# Fitting a minibinder to inorganic pyrophosphatase

How does a small helical protein grip a surface made of strands and acidic loops, with little exposed hydrocarbon to hold? Polar groups give up water when they are covered, so a binder has to bury what nonpolar surface it can while finding partners for the rest. That is the problem posed by this site on an inorganic pyrophosphatase from the Terrabacteria group.

Target sequence: MQFDVTIEIPRGSGNKYEVDHTTGRIRLDRAVFTSMVFPQDYGSIDNTLDDDGDPLVLLPCPTFPGVVIDVRPVGMLRMVDENGGDDKILTVPANDDRFAAVQDIGDVPKHTLAEIEHFFAHYKELEHGKHVTTNGWADRTAAEAAIRSAQEAHTPHP

Starting binder, 63 residues: SAERKRARKQLYQAYFAMLDEGLAEMPAAERRRRLAAFVERFRGPIADPKVRRNMELLFAKLQ

Predicted complex (target, then binder):
Amino acid sequence: MQFDVTIEIPRGSGNKYEVDHTTGRIRLDRAVFTSMVFPQDYGSIDNTLDDDGDPLVLLPCPTFPGVVIDVRPVGMLRMVDENGGDDKILTVPANDDRFAAVQDIGDVPKHTLAEIEHFFAHYKELEHGKHVTTNGWADRTAAEAAIRSAQEAHTPHP
Amino acid sequence: SAERKRARKQLYQAYFAMLDEGLAEMPAAERRRRLAAFVERFRGPIADPKVRRNMELLFAKLQ
Repeated sequence: MQFDVTIEIPRGSGNKYEVDHTTGRIRLDRAVFTSMVFPQDYGSIDNTLDDDGDPLVLLPCPTFPGVVIDVRPVGMLRMVDENGGDDKILTVPANDDRFAAVQDIGDVPKHTLAEIEHFFAHYKELEHGKHVTTNGWADRTAAEAAIRSAQEAHTPHP
Repeated sequence: SAERKRARKQLYQAYFAMLDEGLAEMPAAERRRRLAAFVERFRGPIADPKVRRNMELLFAKLQ
């Protein structure tokens, strides 16, 4: 399973950027209310449902807002926020030899997974009315099933 | 639909409002009464399996 991700927020950013798909311009949503920074490049999947399943991309270097990358899933962080399900799909570049050994969640260093979960559990903690509950990592099979389910719901069947 | 999306959002916002009001710190009997009333109020949205999974996750963290 491979798909395009539009990067919105590069690894190391203390700012939450959005791509305005109507204009193609980059908008600052807000600064993160803590000293924390995004632990990996973060973006969106074209043609997905309701903000659920937003991707994180493991990369050798951070990119910048608006970059499109072809990726494949390796796992999923289960989480719920004040607006509902907010699972994050963990991905790698689809055709990059540096990531060939990363095929499933067990191939990602445990500390990398812990840093990502810790960030999402706390990055909104100082914002009024914002809440996040995380529940650990699911494997590639679960991530692919979630993506397929979202695509099925988005595309009516005859 | 927009109506179903709005109902789901109202469900989650109502749950977290109860937490902000001290749901986790209430006596267990009061907490159970509040949760039972919440589940009844949002019976419609909770019928969605995805919403139900998310509510089960949230309830587990409360205990």

All structures and outcomes here are computed by a model, and none has been measured.

The starting binder meets the target with helices 1 and 3. They lie against the target strands carrying V80 and T133 and reach the neighboring loops around D52, E82 and H131. Each candidate makes one change to the binder and is compared with the parent, the best design up to that point.

## Candidate 1: F16->P

Binder F16, in helix 1, rests against target D81, E82 and H131. What does F16->P do to binding?

Prediction: Decline.

The model cannot place this candidate on the target with confidence. Proline removes the aromatic ring and lacks the backbone NH that a helix uses for hydrogen bonding, so both the contact and the helix probably suffer. The parent stays.

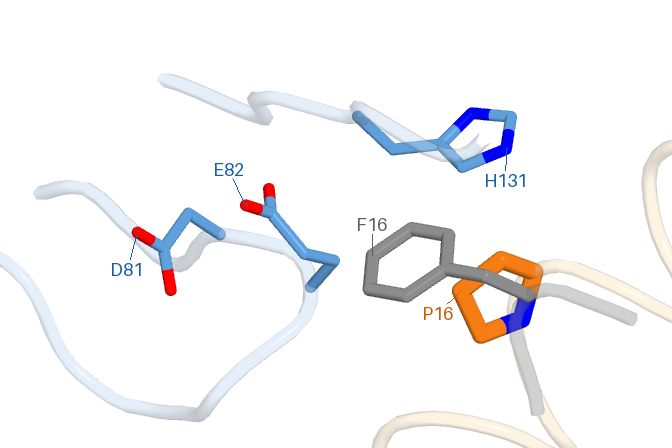
F16->P near target D81, E82 and H131, with the old side chain in gray, the new one in orange and target residues in blue. Only one of the repeated predictions is pictured each time, with dashes for its possible hydrogen bonds; the text goes by what most predictions agree on, which may be fewer bonds.

## Candidate 2: N54->V

Binder N54, in helix 3, lies against target V80. If N54->V is made, does binding suffer?

Prediction: Yes, binding suffers.

Pairing valine with valine sounds reasonable, but no reliable bound arrangement emerges. Valine branches right beside the backbone, which may suit neither the helix nor the space available. The change is dropped.

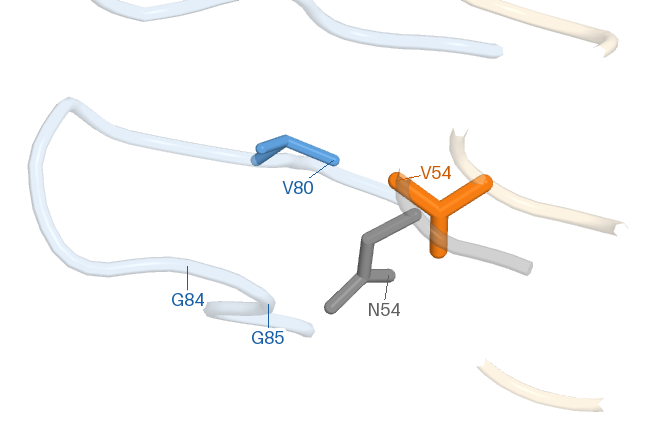
N54->V with target V80, G84 and G85.

## Candidate 3: L58->Y

Binder L58, also in helix 3, touches target V80 and T133. Is L58->Y an upgrade?

Prediction: No, a downgrade.

How the candidate would sit on the target is uncertain. A plausible reading is that the long, rigid ring does not fit the space that leucine fills. The parent keeps L58.

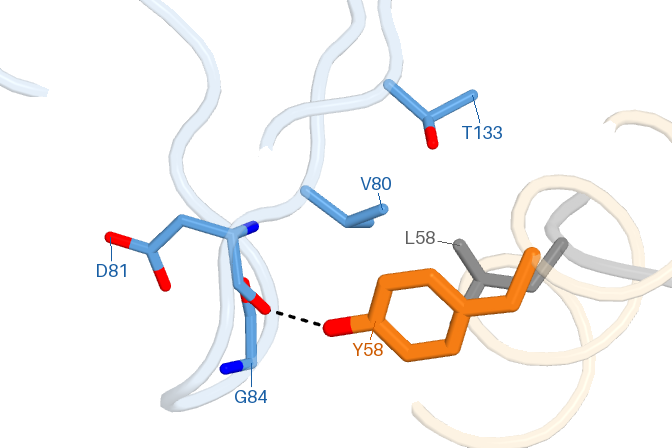
L58->Y with target V80, D81, G84 and T133.

## Candidate 4: F16->L

The change F16->L puts an aliphatic side chain in place of the binder ring that meets target D81, E82 and H131. Does it leave binding intact?

Prediction: No, it impairs binding.

The model finds no convincing placement. Leucine is hydrophobic and comfortable in helices, so those properties alone seem insufficient here. The reach and flat face of the ring probably matter, and F16 stays.

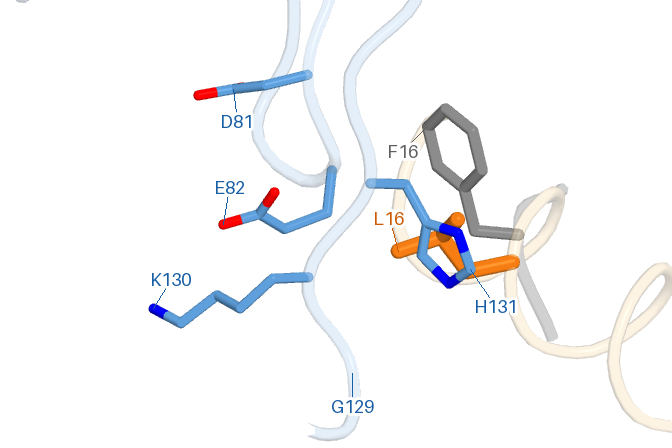
F16->L, laid onto the parent's pose, with target D81, E82, G129, K130 and H131.

## Candidate 5: L57->W

Binder L57, in helix 3, contacts target V80, T133 and N135. Judge the L57->W candidate: does binding drop?

Prediction: No, it climbs sharply.

W57 keeps those contacts and extends to target M79 and T134. Elsewhere, binder K9 now touches target N83, and binder F16 reaches target V80. The broad indole ring appears to cover the two strands more fully than leucine does, perhaps seating helix 1 better as well. This candidate becomes the parent.

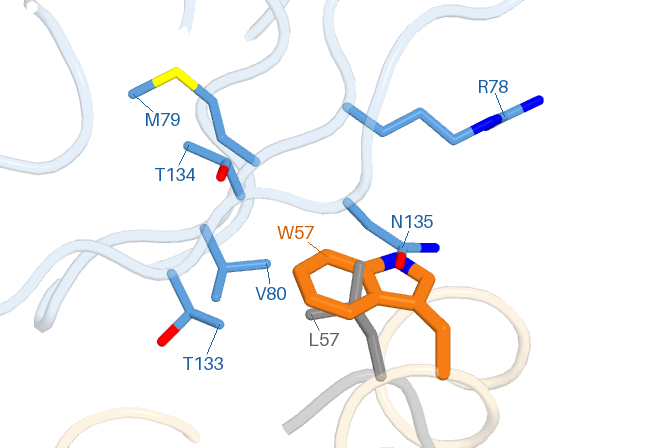
L57->W with target R78, M79, V80, T133, T134 and N135.

## Candidate 6: Y12->V

Binder Y12, in helix 1, lies over target V80, N83 and G84. What verdict describes the effect of Y12->V on binding?

Prediction: Decline, and a steep one.

V12 still touches target V80 and G84 and picks up E82, but loses N83. Glycine leaves the loop backbone exposed, where a flat ring can lie closely, and the small valine probably covers much less of it. Y12 is retained.

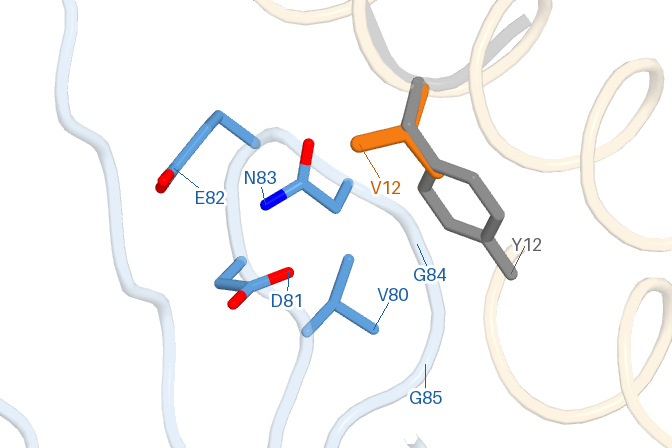
Y12->V with target V80, D81, E82, N83, G84 and G85.

## Candidate 7: L58->F

Binder L58 sits against target V80 and T133, now with W57 as its neighbor. Would binding suffer with L58->F?

Prediction: Yes, it suffers badly.

No dependable complex is modelled. Phenylalanine has no hydroxyl, so the earlier result with tyrosine is hard to blame on that group alone. Both results suggest that an aromatic ring is too bulky or wrongly shaped for this spot. Leucine remains.

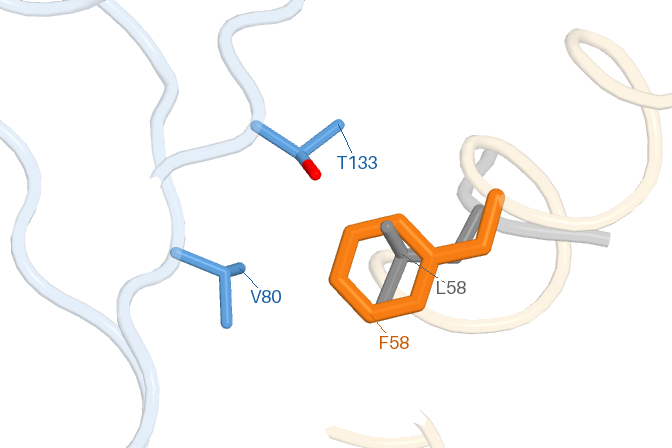
L58->F with target V80 and T133.

## Candidate 8: K5->W

Binder K5, early in helix 1, only grazes target D50. Does K5->W count as an upgrade?

Prediction: No, it is a downgrade.

W5 makes no lasting contact with the target. The change removes a positive charge near an acidic loop and supplies no packing in return, which may explain the loss. It is not carried forward.

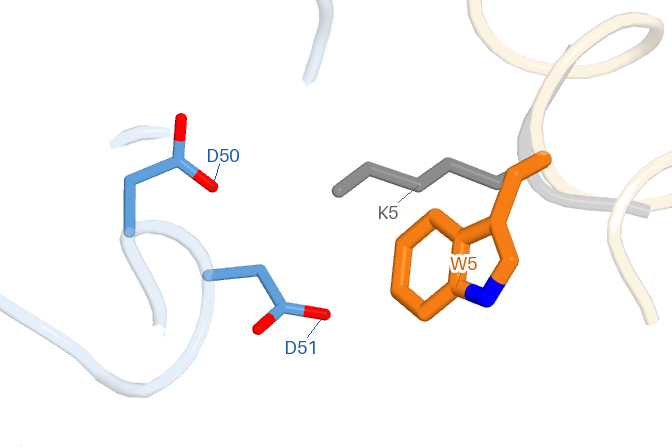
K5->W with target D50 and D51.

## Candidate 9: F16->Y

In the current parent, binder F16 contacts target V80, D81, E82 and H131. Does F16->Y leave binding intact?

Prediction: Yes, and it improves it.

Y16 preserves all of that packing and adds a hydrogen bond to target T133. The two side chains differ only by a hydroxyl, so the gain likely comes from giving a polar partner to the threonine while the ring stays in place. The new parent carries both Y16 and W57.

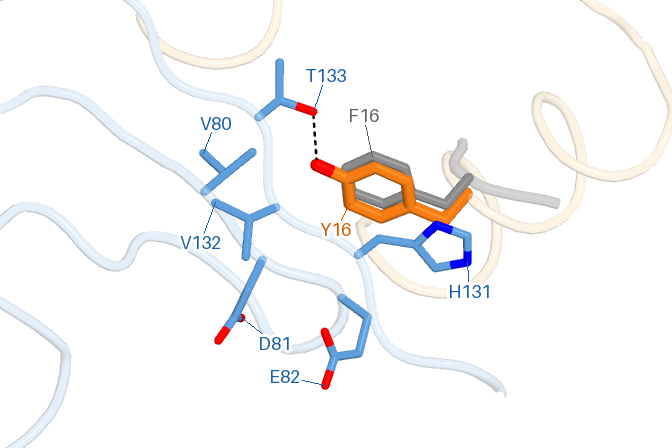
F16->Y with target V80, D81, E82, H131, V132 and T133.

## Candidate 10: F38->L

Binder F38 belongs to helix 2 and has no persistent contact with the target. Judge F38->L: does binding drop?

Prediction: No, it holds about steady.

L38 also stays clear of the target. Exchanging one hydrophobic residue for another away from the interface appears to be tolerated, but with no clear gain the parent keeps F38.

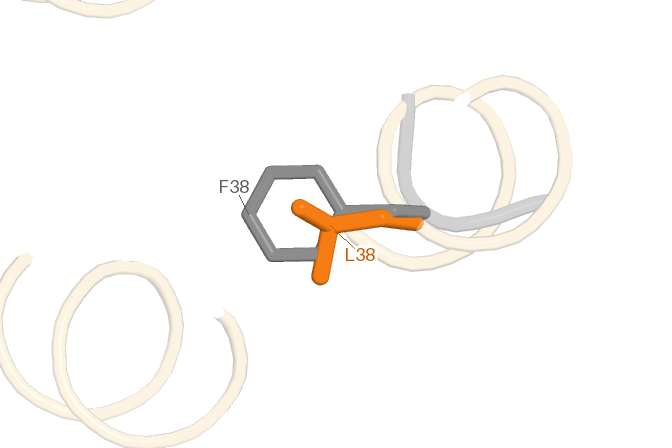
F38->L, with no target residue close enough to be drawn.

## Candidate 11: Y16->M

Binder Y16 lies against target V80, D81, E82 and H131 and hydrogen bonds to T133. Sum up the binding consequence of Y16->M.

Prediction: Decline, by a wide margin.

M16 holds on to only target E82 and H131, and a hydrogen bond from binder K61 to target N135 also disappears. Flexible methionine offers neither a flat face nor a hydroxyl. Together with the proline and leucine results, this points to a need for an aromatic ring. Y16 stays.

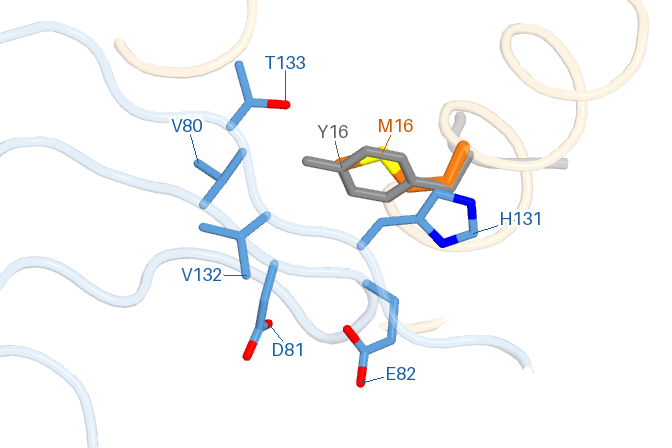
Y16->M with target V80, D81, E82, H131, V132 and T133.

## Candidate 12: K61->R

Binder K61, late in helix 3, lies along target T133 and N135 and hydrogen bonds to N135 and the backbone of T134. If K61->R is made, does binding suffer?

Prediction: Yes, it does.

R61 keeps the T133 contact and the bond to the T134 backbone, but loses target N135 entirely. The charge is unchanged, so geometry is the likelier cause: lysine's compact amino group may fit between these partners better than arginine's wide guanidinium. The parent is unchanged.

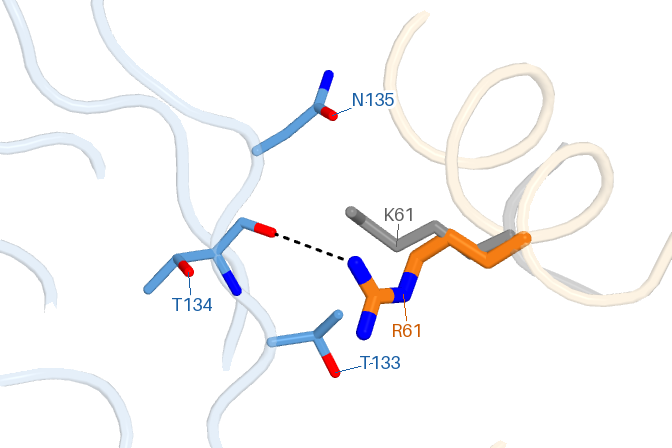
K61->R with target T133, T134 and N135.

## Candidate 13: W57->Y

Binder W57 spans target M79, V80, T133, T134 and N135. Is W57->Y an upgrade?

Prediction: No, a major downgrade.

Y57 touches target R78 and N135 and hydrogen bonds to R78, giving up the rest of the patch. Binder L58 loses target V80, binder K61 loses its bond to target N135, and a backbone hydrogen bond between binder Q13 and target E82 breaks. The smaller ring seems unable to hold both helices in position, so W57 is kept.

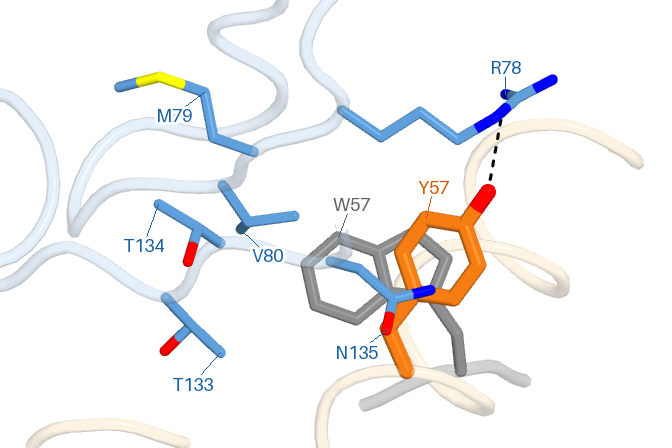
W57->Y with target R78, M79, V80, T133, T134 and N135.

## Candidate 14: R4->Y

Binder R4, near the start of helix 1, makes no regular contact with the target. Does R4->Y leave binding intact?

Prediction: No, it impairs binding severely.

The model no longer settles on a trustworthy complex, and the contacts do not explain why. Lost long-range attraction to the acidic target is one possibility, and an effect on the helix is another. R4 remains.

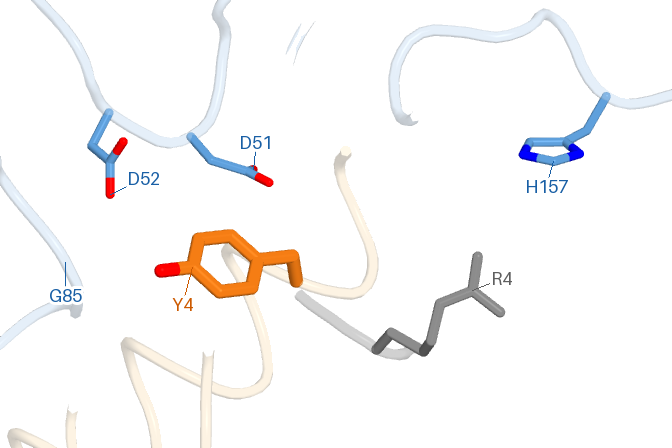
R4->Y, laid onto the parent's pose, with target D51, D52, G85 and H157.

## Candidate 15: W57->R

The change W57->R places a long, charged side chain where the binder's indole covers target M79, V80 and T133 through N135. Does binding drop?

Prediction: Yes, it drops steeply.

R57 touches target R78, V80 and N135, forms a salt bridge with D87 and makes a backbone-mediated hydrogen bond with N135. Elsewhere, binder Y12 reaches target E82, binder Y16 bonds to the target V80 backbone, and binder R53 pairs with target D52.

However, position 57 loses target M79, T133 and T134, binder K61 leaves target N135, and the backbone bond from binder Q13 to target E82 is gone. As with tyrosine, new polar contacts apparently cannot replace the indole's coverage. The parent stands.

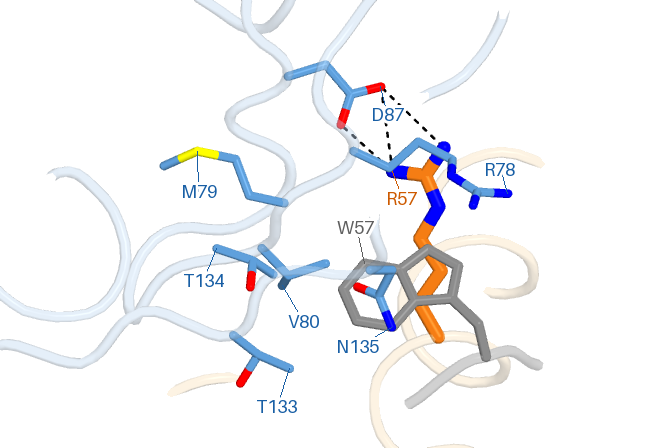
W57->R with target R78, M79, V80, D87, T133, T134 and N135.

## Candidate 16: K50->H

Binder K50, in helix 3, forms a salt bridge with target D52. How does K50->H affect binding?

Prediction: Decline, and a large one.

H50 loses the salt bridge and only brushes target S149. Histidine is shorter and mostly uncharged at neutral pH, so it probably lacks both the reach and the charge to hold the aspartate. K50 stays.

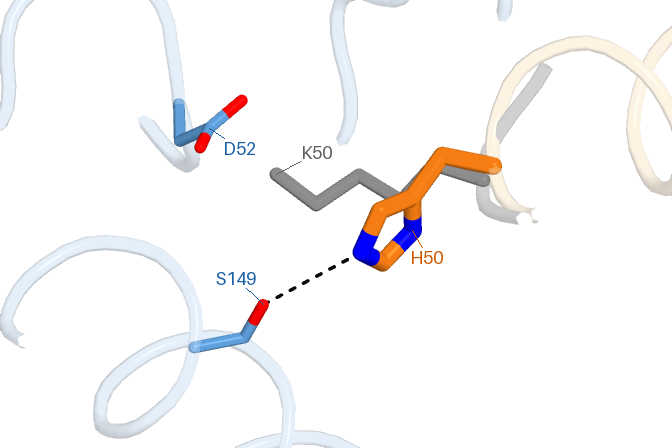
K50->H with target D52 and S149.

## Candidate 17: K61->Q

Binder K61 rests on target T133 and N135, with hydrogen bonds to N135 and the T134 backbone. Would binding suffer with K61->Q?

Prediction: Yes, it suffers greatly.

Q61 retains only the bond to the target T134 backbone. Arginine and glutamine both lose target N135, and the shorter, neutral glutamine also loses T133. Lysine's particular length and tip seem to matter together, and the change is dropped.

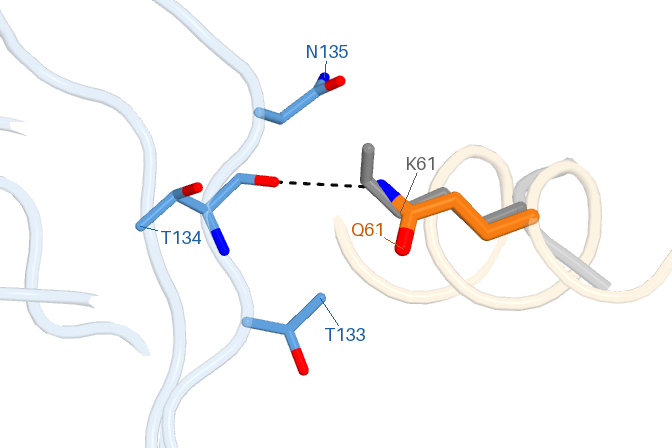
K61->Q with target T133, T134 and N135.

## The resulting design

The best design is candidate 9, which carries L57->W and F16->Y. It is predicted to bind far better than the starting design, and its modelled interface is confident.

Final sequence: SAERKRARKQLYQAYYAMLDEGLAEMPAAERRRRLAAFVERFRGPIADPKVRRNMEWLFAKLQ

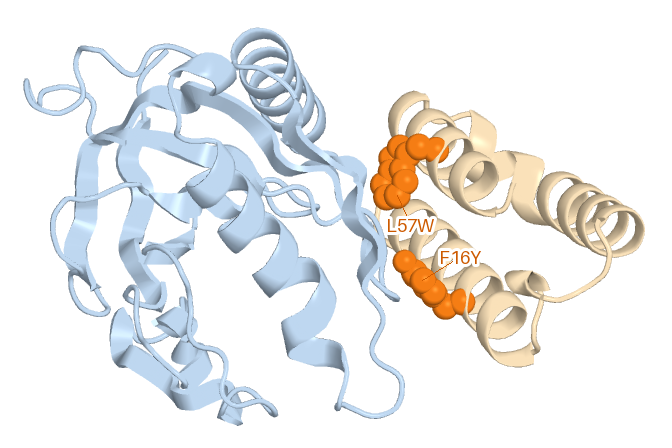
The whole final complex, with the target in pale blue, the binder in pale orange and the side chains that differ from the start as orange spheres.

## What this target wants from a binder

The predictions favor a binder that covers target V80 and the T133 to N135 strand with closely fitted side chains. Tryptophan at binder position 57 spans both strands. Tyrosine at 16 combines ring packing with a hydrogen bond to target T133, and tyrosine at 12 covers the target's N83 and G84 loop. Beside them, the model prefers leucine at 58 and asparagine at 54 to the replacements tried.

Around that center, the predictions favor lysine at binder position 50 for target D52, at 61 for target T134 and N135, and at 5, which forms a salt bridge with target D50 in the final model. Arginine at 4 is also worth keeping, though the reason is unclear. Binder K9 and Q13 meet the target's E82 and N83 loop, and binder D20 hydrogen bonds to target H131, but none of these is varied here.

The predictions argue against nonaromatic residues at binder position 16, valine at 12 or 54, aromatic rings at 58, and giving up the positive charges near the target's acidic loop. They also argue against trading the broad indole at 57 for extra polar contacts, or assuming that arginine can stand in for lysine at 61.